User: How does an antibody grip a surface crowded with lysines, whose charged tips favor water or acids while their long stems suit nonpolar neighbors? My target is a winged helix-turn-helix domain-containing protein from Alloprevotella.

Target sequence: MFTEKVGELAGKIWVALNENGKLTGKELKKYIKVRADKELYLGLGWLLREDKIDVTESDKEILVVLK

Starting antibody Fv: VH: EVQLVESGGGLVQPGGSLRLSCAASGFTFSDYDMNWVRQAPGKGLEWVGEIPISRFKYTTHYAESVKGRFTISRDDSKNSLYLQMNSLKTEDTAVYYCAREEFFEDSSGNGYFYFDPWGQGTTVTVSS VL: DIVMTQTPLSLSVTPGQPASISCKSSQSLDSLGFPSFLNWVLQKPGQSPQRLIYEISNRFSGVPDRFSGSGSGTDFTLKISRVEAEDVGVYYCMQIGEVSTFGQGTKLEIK

This is the structural model for those sequences.
Amino acid sequence: MFTEKVGELAGKIWVALNENGKLTGKELKKYIKVRADKELYLGLGWLLREDKIDVTESDKEILVVLK
Amino acid sequence: EVQLVESGGGLVQPGGSLRLSCAASGFTFSDYDMNWVRQAPGKGLEWVGEIPISRFKYTTHYAESVKGRFTISRDDSKNSLYLQMNSLKTEDTAVYYCAREEFFEDSSGNGYFYFDPWGQGTTVTVSS
Amino acid sequence: DIVMTQTPLSLSVTPGQPASISCKSSQSLDSLGFPSFLNWVLQKPGQSPQRLIYEISNRFSGVPDRFSGSGSGTDFTLKISRVEAEDVGVYYCMQIGEVSTFGQGTKLEIK
């Protein structure tokens, strides 16, 4: 249930990155219409665990890219 | 002043085609996703589709009722949004509005989406 | 697609009395992975739609505080604590997502 929903969100993030290249956290929220950072970070954590993405951080912003 | 002005509505026969325009002013048009919404006579609002910004490769989404017949496009250099309507049906008779999709983040990182502003609408009548 | 269902479809209210409009979605708008954003829109007679409330309960600038929104999950409510003549029009709930959808509208009239 919750695992399936987080997996679906991770899939949406992966597709967004594949279609658009690297995206910031704000761009990801706008593109996939995610409500809050906590939801976004659940999906990012899933992809990080699967070794599918790199995340870098600068100031107040993250940048996400497919490996 | 932020404004959206639709044009290109008119009378057309079933099976015909029509192209609507939405002229934007008073804001940086290229920063905003844009939507078309329609309203049949005496009926409620029906979302038609959305076109995002260039950063997202203008990848459109459509309501099932218009998919395959309508095409949304934009020209950011002209601050203009378009709706190409093909294979028109009598049920496509409506006032067509364009609407700017706002995305905003608060200080806690929560995102919000809403439509503002809306245009004045342009009337399409599909009749034999 | 998420179906938005409003009740009632028509309201006739004596000035100064409260009004309440229900909006129900066919699936939760709080769902992780497929979030949707609940808004309320007003269409006054002869006018184009205009913003009223975003994300369930947040009033736009210029919207009187007699308007309030509430709800979660699938059940949402717009309330007007004391209806005034300028409030006449059709009220729509809508959800914004990959595919956006509107409720049928609720026509508010003064009796």

Model: The structures and binding outcomes discussed here are computed, not measured. H: and L: mark the antibody's heavy and light chains, target residues have no prefix, and numbering is sequential along each chain.

In the starting model, H:E50 and H:E101 form salt bridges with K33, H:E105 with K29, L:E55 with R35, and H:R55 with E27. The rings of H:F56, H:F103 and H:F113 gather around K30, while CDR-L1 reaches the target's N-terminal helix. This design is our template until a mutant improves on it and takes its place.

User: Does H:D33Q weaken the interaction with the target?

Model: No, the predicted interaction is essentially unaffected. The CDR-H1 aspartate only grazes K30 and K33. Glutamine settles against K30, while a backbone hydrogen bond from L:G33 to K12 disappears elsewhere. The template keeps its aspartate.

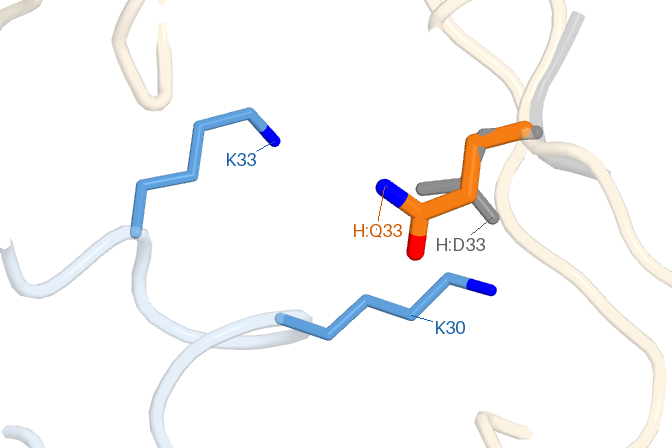
H:D33Q near K30 and K33, with the old side chain gray, the new one orange and target residues blue. Only one of the repeated predictions is pictured each time, with dashes for its possible hydrogen bonds; some don't hold up in repeat predictions, and the text doesn't count them.

User: Would the antibody bind better or worse after H:G109Y?

Model: Neither, binding is expected to be similar. This CDR-H3 position hydrogen-bonds to K29 through its backbone, which tyrosine also does. The ring finds no steady partner, and glycine stays.

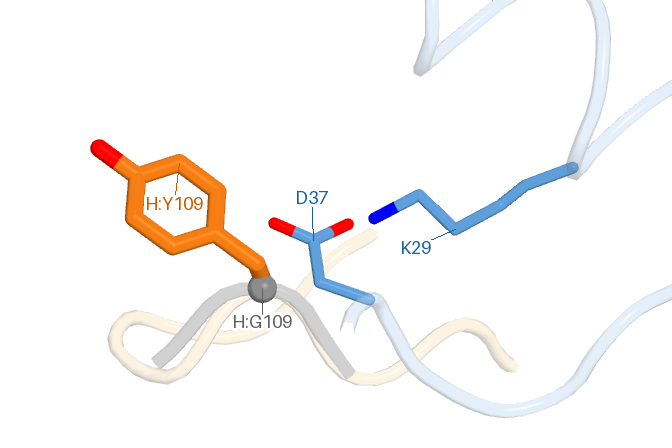
H:G109Y with target residues K29 and D37.

User: Does L:I96D weaken or strengthen the association?

Model: It is predicted to do neither. In CDR-L3, nonpolar contact with K33 becomes a salt bridge. CDR-L1 also changes partners: L:S31 bonds to E39 and L:F34 trades E8 for A36 and K38, while backbone bonds to R35 and K12 are lost. Gains and losses may cancel, and the template is unchanged.

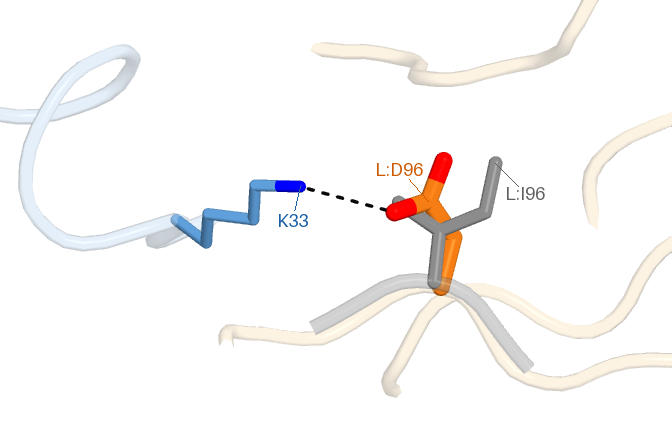
L:I96D beside target residue K33.

User: Does H:P52K weaken the interaction?

Model: No, the modelled interaction tightens. The CDR-H2 proline has no lasting target contact, whereas lysine lies against Y31 and hydrogen-bonds to its backbone. Reaching Y31 seems to outweigh both the like charge of nearby K33 and the loss of the L:G33 bond to K12. This mutant becomes the template.

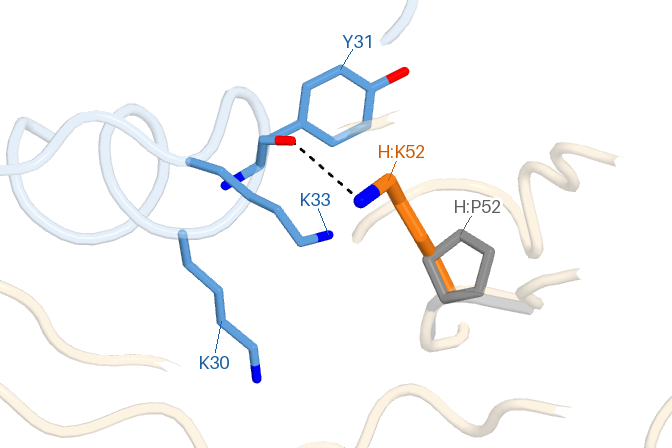
H:P52K with target residues K30, Y31 and K33.

User: Would binding be better or worse with H:E50S and H:F113L together?

Model: Far worse, according to the prediction. Serine gives up the CDR-H2 salt bridge to K33. In CDR-H3, leucine still touches K33 but loses the ring's contact with K30. L:I96 also leaves K33, although the backbone of L:G97 gains a bond to it. This pair alone cannot show which replacement does the damage, and neither is kept.

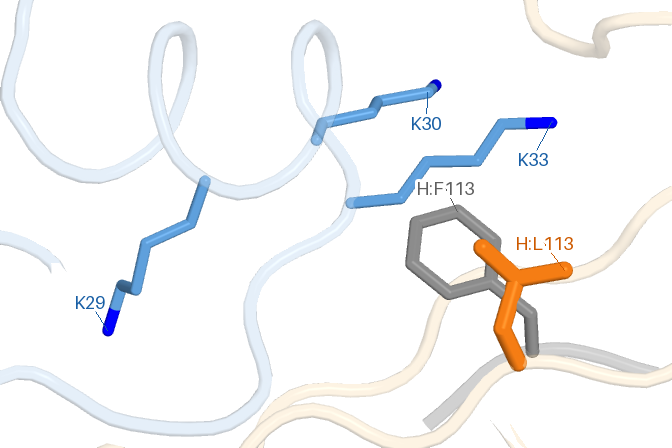
H:F113L with target residues K29, K30 and K33.

User: Does H:F56Q weaken or strengthen the association?

Model: It greatly weakens the computed association. This CDR-H2 phenylalanine spans E27, K30 and Y31 along a helix, and glutamine retains only Y31. H:K52 also loses its hold on Y31, and L:I96 its contact with K33, though H:F103 gains K29. A broad nonpolar ring probably covers this helix face and supports neighboring contacts in a way a flexible amide cannot. Phenylalanine stays.

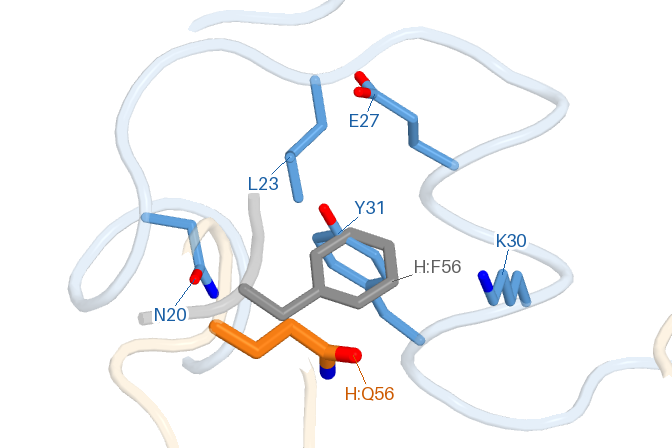
H:F56Q among target residues N20, L23, E27, K30 and Y31.

User: Does H:R55I weaken the interaction?

Model: Yes, it weakens the predicted interaction. The CDR-H2 arginine forms a salt bridge with E27 and a hydrogen bond to the K22 backbone, while isoleucine merely rests against E27. Nearby, H:D33 gains a salt bridge to K30 as H:D31 loses its backbone bond there, and contacts with L23 and N20 appear. These apparently cannot make up for losing a polar partner for E27, and the replacement is dropped.

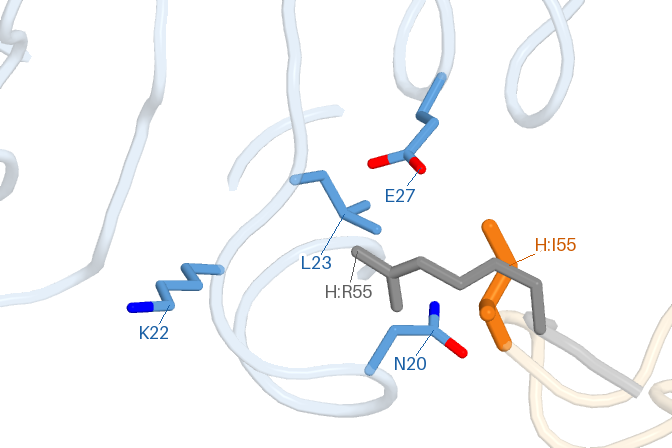
H:R55I with target residues N20, K22, L23 and E27.

User: Would the antibody bind better or worse after H:G111S?

Model: Better, by prediction. Serine preserves glycine's backbone-to-backbone hydrogen bond with R35, adds a bond to the V34 backbone and nestles against R35. Elsewhere, L:S31 gains a bond to K5. A small hydroxyl seems well suited to joining CDR-H3 to the exposed backbone of this target loop. H:G111S joins H:P52K in the template.

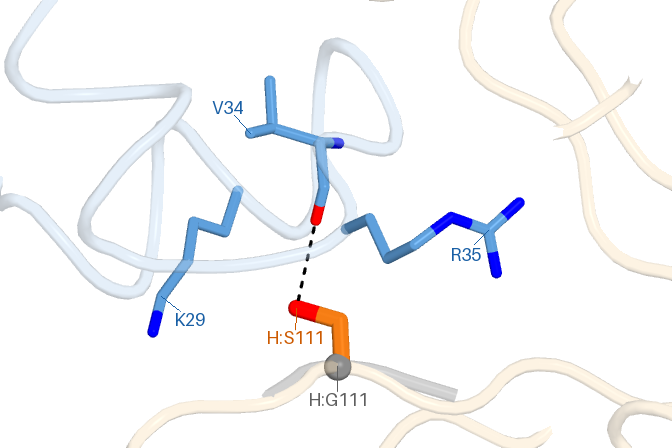
H:G111S with target residues K29, V34 and R35.

User: Does combining H:E102I with L:L32I weaken or strengthen the association?

Model: It strengthens it in the model. In CDR-L1, the template's leucine touches F2, K5 and E39; isoleucine keeps these and also reaches the nonpolar V6 and L9. H:102, in CDR-H3, has no steady target contact before or after. H:F103 replaces H:E105 in lying against K29, and L:P35 leaves K33. A closer fit to the N-terminal helix is plausible, but so is an indirect effect through CDR-H3, so neither replacement gets sole credit. Both enter the template.

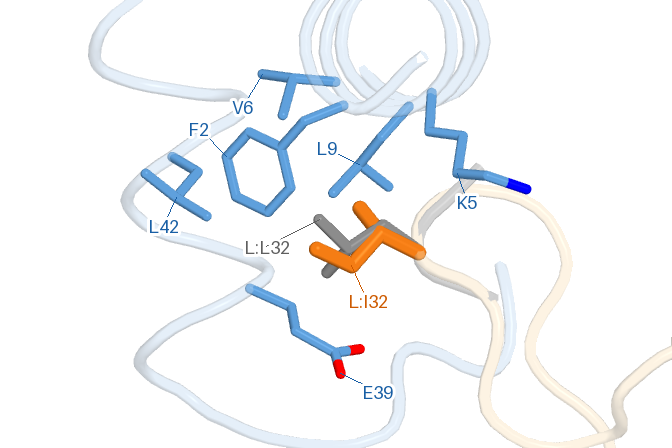
L:L32I among target residues F2, K5, V6, L9, E39 and L42.

User: Does L:G33A weaken the interaction?

Model: No, computed binding is about the same. The CDR-L1 glycine only skims K5, L9 and K12. Alanine meets E8 and L9 and bonds to K12 through its backbone, while H:S111 gains a bond to the R35 backbone. The contacts do not explain why this brings no benefit. Glycine stays.

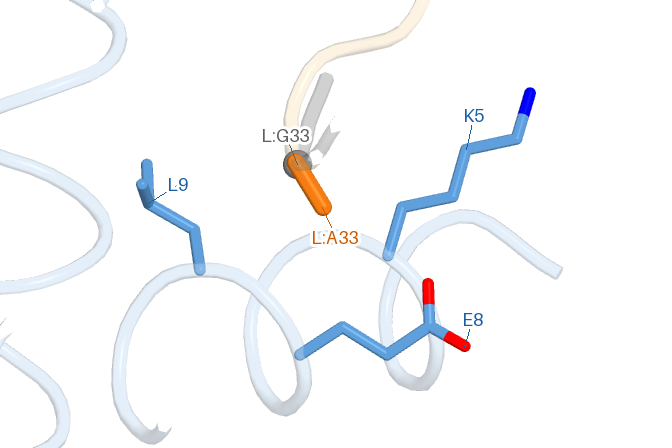
L:G33A with target residues K5, E8 and L9.

User: Would binding be better or worse after H:S108D?

Model: Neither, it is expected to be similar. This CDR-H3 serine just brushes D37, and aspartate has no steady partner, suggesting a peripheral position. A salt bridge appears elsewhere between L:E98 and K12, but the template remains as it is.

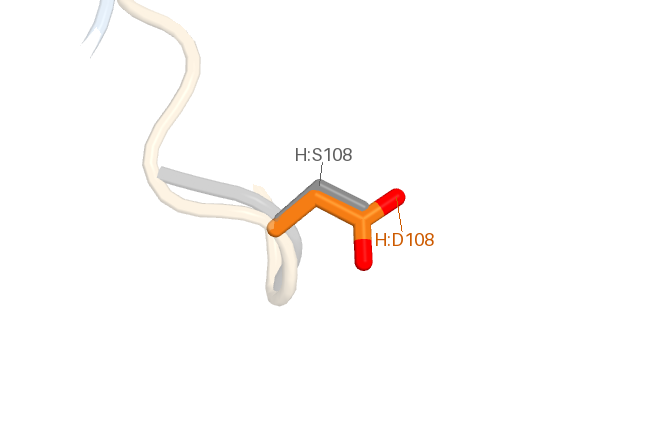
H:S108D, with no target residue close enough to be drawn.

User: Does H:S111N weaken or strengthen the association?

Model: It weakens it, the prediction says. Asparagine keeps serine's contacts with V34 and R35 and even adds a bond to the R35 backbone. However, other CDR-H3 contacts go: H:F103 against K29, H:E105 against K26, and the H:G109 backbone bond to K29. The larger side chain may unsettle its own loop, at a cost that new CDR-H2 contacts with E27 and L23 do not repay. Serine stays.

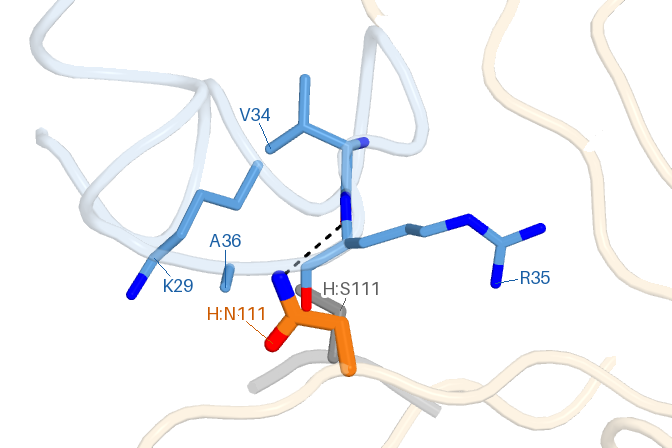
H:S111N with target residues K29, V34, R35 and A36.

User: Does H:R55H weaken the interaction?

Model: No, the modelled interaction is essentially unaffected. The salt bridge to E27 and the bond to K22 are gone, but histidine both lies against E27 and hydrogen-bonds to it. Set beside the isoleucine mutant, this suggests that a polar link to E27 matters more than a full positive charge. The template keeps arginine.

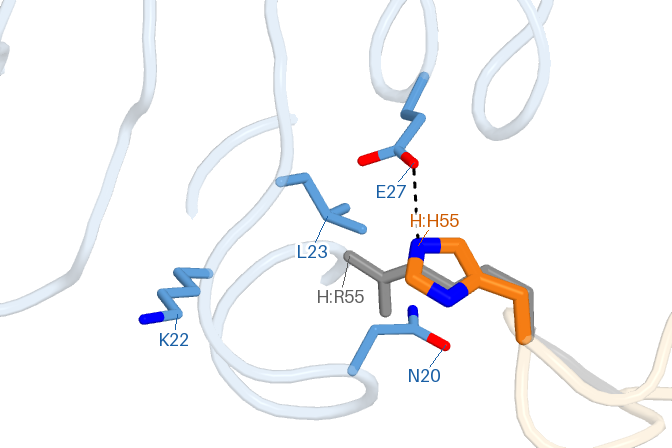
H:R55H with target residues N20, K22, L23 and E27.

User: Would the antibody bind better or worse with H:R55S plus H:F113Y?

Model: Much worse, by prediction. Serine scarcely reaches N20 and E27, forfeiting arginine's polar links. Tyrosine stays against K33 and bonds to the K29 backbone but loses K30. H:F103 also leaves K29, while H:F56 gains L23. Either replacement could be responsible, although both mutants that alter H:F113 lose its K30 contact and fare very poorly. The pair is not carried forward.

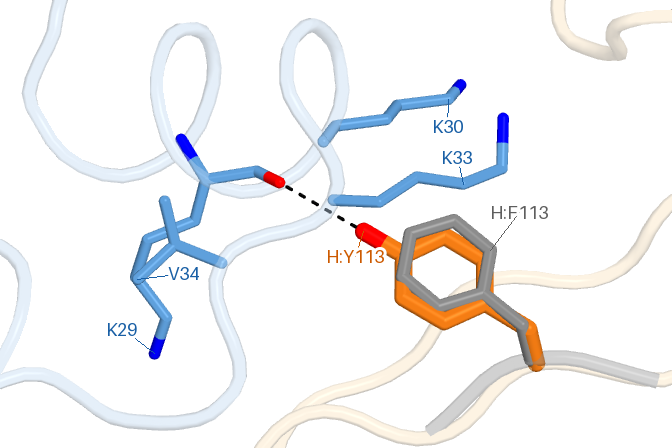
H:F113Y with target residues K29, K30, K33 and V34.

User: Does H:K52F together with H:S108D weaken or strengthen the association?

Model: It does neither in the model. Phenylalanine keeps lysine's contact with Y31, shedding both the backbone hydrogen bond and the like charge near K33. H:D108 again has no steady partner, and H:K57 gains a bond to the E19 backbone. Since H:S108D alone is neutral, the shared contact with Y31 may be what counts at H:52. The template is unchanged.

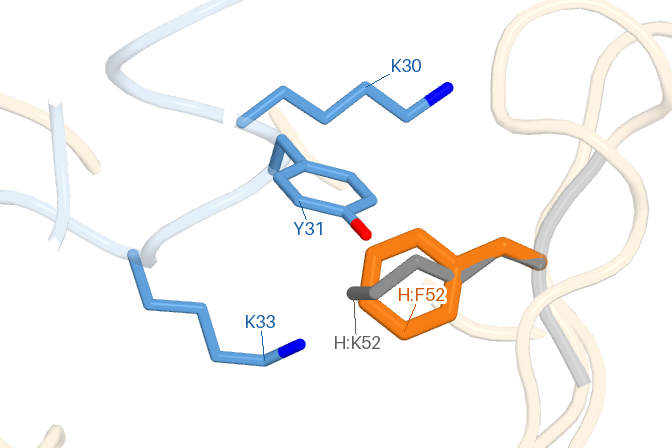
H:K52F with target residues K30, Y31 and K33.

User: Does H:E50R weaken the interaction?

Model: No, predicted binding is essentially unaffected, even though a salt bridge to K33 becomes a pairing of like charges. Close approaches between H:K52 and K33 and between H:E105 and D37 disappear, which may relieve some repulsion. The bridge thus looks dispensable, casting suspicion on H:F113L in the earlier pair without proving it responsible. Glutamate stays.

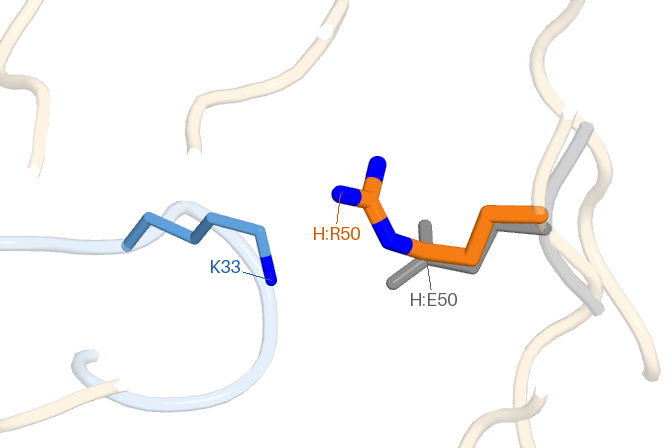
H:E50R beside target residue K33.

User: Which design comes out best, and what does this target want from a binder?

Model: The best carries H:P52K, H:E102I, H:G111S and L:L32I. It is predicted to bind far better than the starting design, and its interface is modelled with confidence.

Final sequences: VH: EVQLVESGGGLVQPGGSLRLSCAASGFTFSDYDMNWVRQAPGKGLEWVGEIKISRFKYTTHYAESVKGRFTISRDDSKNSLYLQMNSLKTEDTAVYYCAREIFFEDSSGNSYFYFDPWGQGTTVTVSS VL: DIVMTQTPLSLSVTPGQPASISCKSSQSLDSIGFPSFLNWVLQKPGQSPQRLIYEISNRFSGVPDRFSGSGSGTDFTLKISRVEAEDVGVYYCMQIGEVSTFGQGTKLEIK

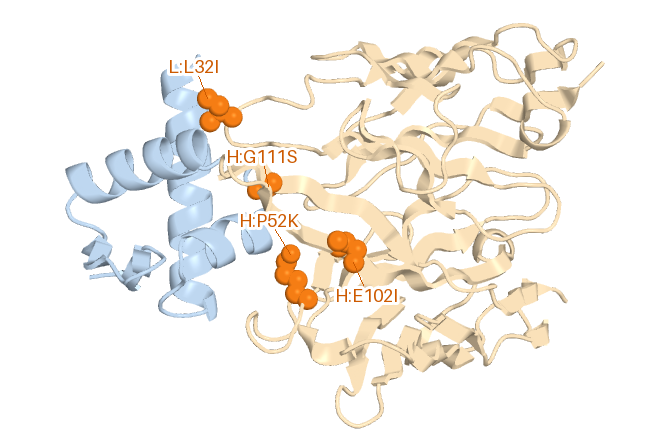
The whole final complex, with the target pale blue, the binder pale orange and side chains that differ from the start as orange spheres.

The predictions favor aromatic cover over the helix from K26 to Y31. The evidence is clearest for H:F56; H:F113 is implicated only through paired replacements, and H:F103 only by its contacts. Beside these rings, they favor a side chain at H:52 that reaches Y31, such as lysine or phenylalanine, and a polar partner for E27 at H:55, such as arginine or histidine. Along V34 and R35, serine at H:111 does better than glycine or asparagine. Isoleucine at L:32, against the N-terminal helix, is favored in combination with H:E102I.

The acids H:E101, H:E105 and L:E55 meet the target's positive charges, though none is tested by replacement. Charge matching alone is an unreliable guide, since adding a salt bridge to K33 or reversing one leaves predicted binding similar. The predictions argue against trading the H:56 ring for an amide, leaving E27 without a polar partner, or gaining a local hydrogen bond at the expense of CDR-H3's hold on K26 and K29.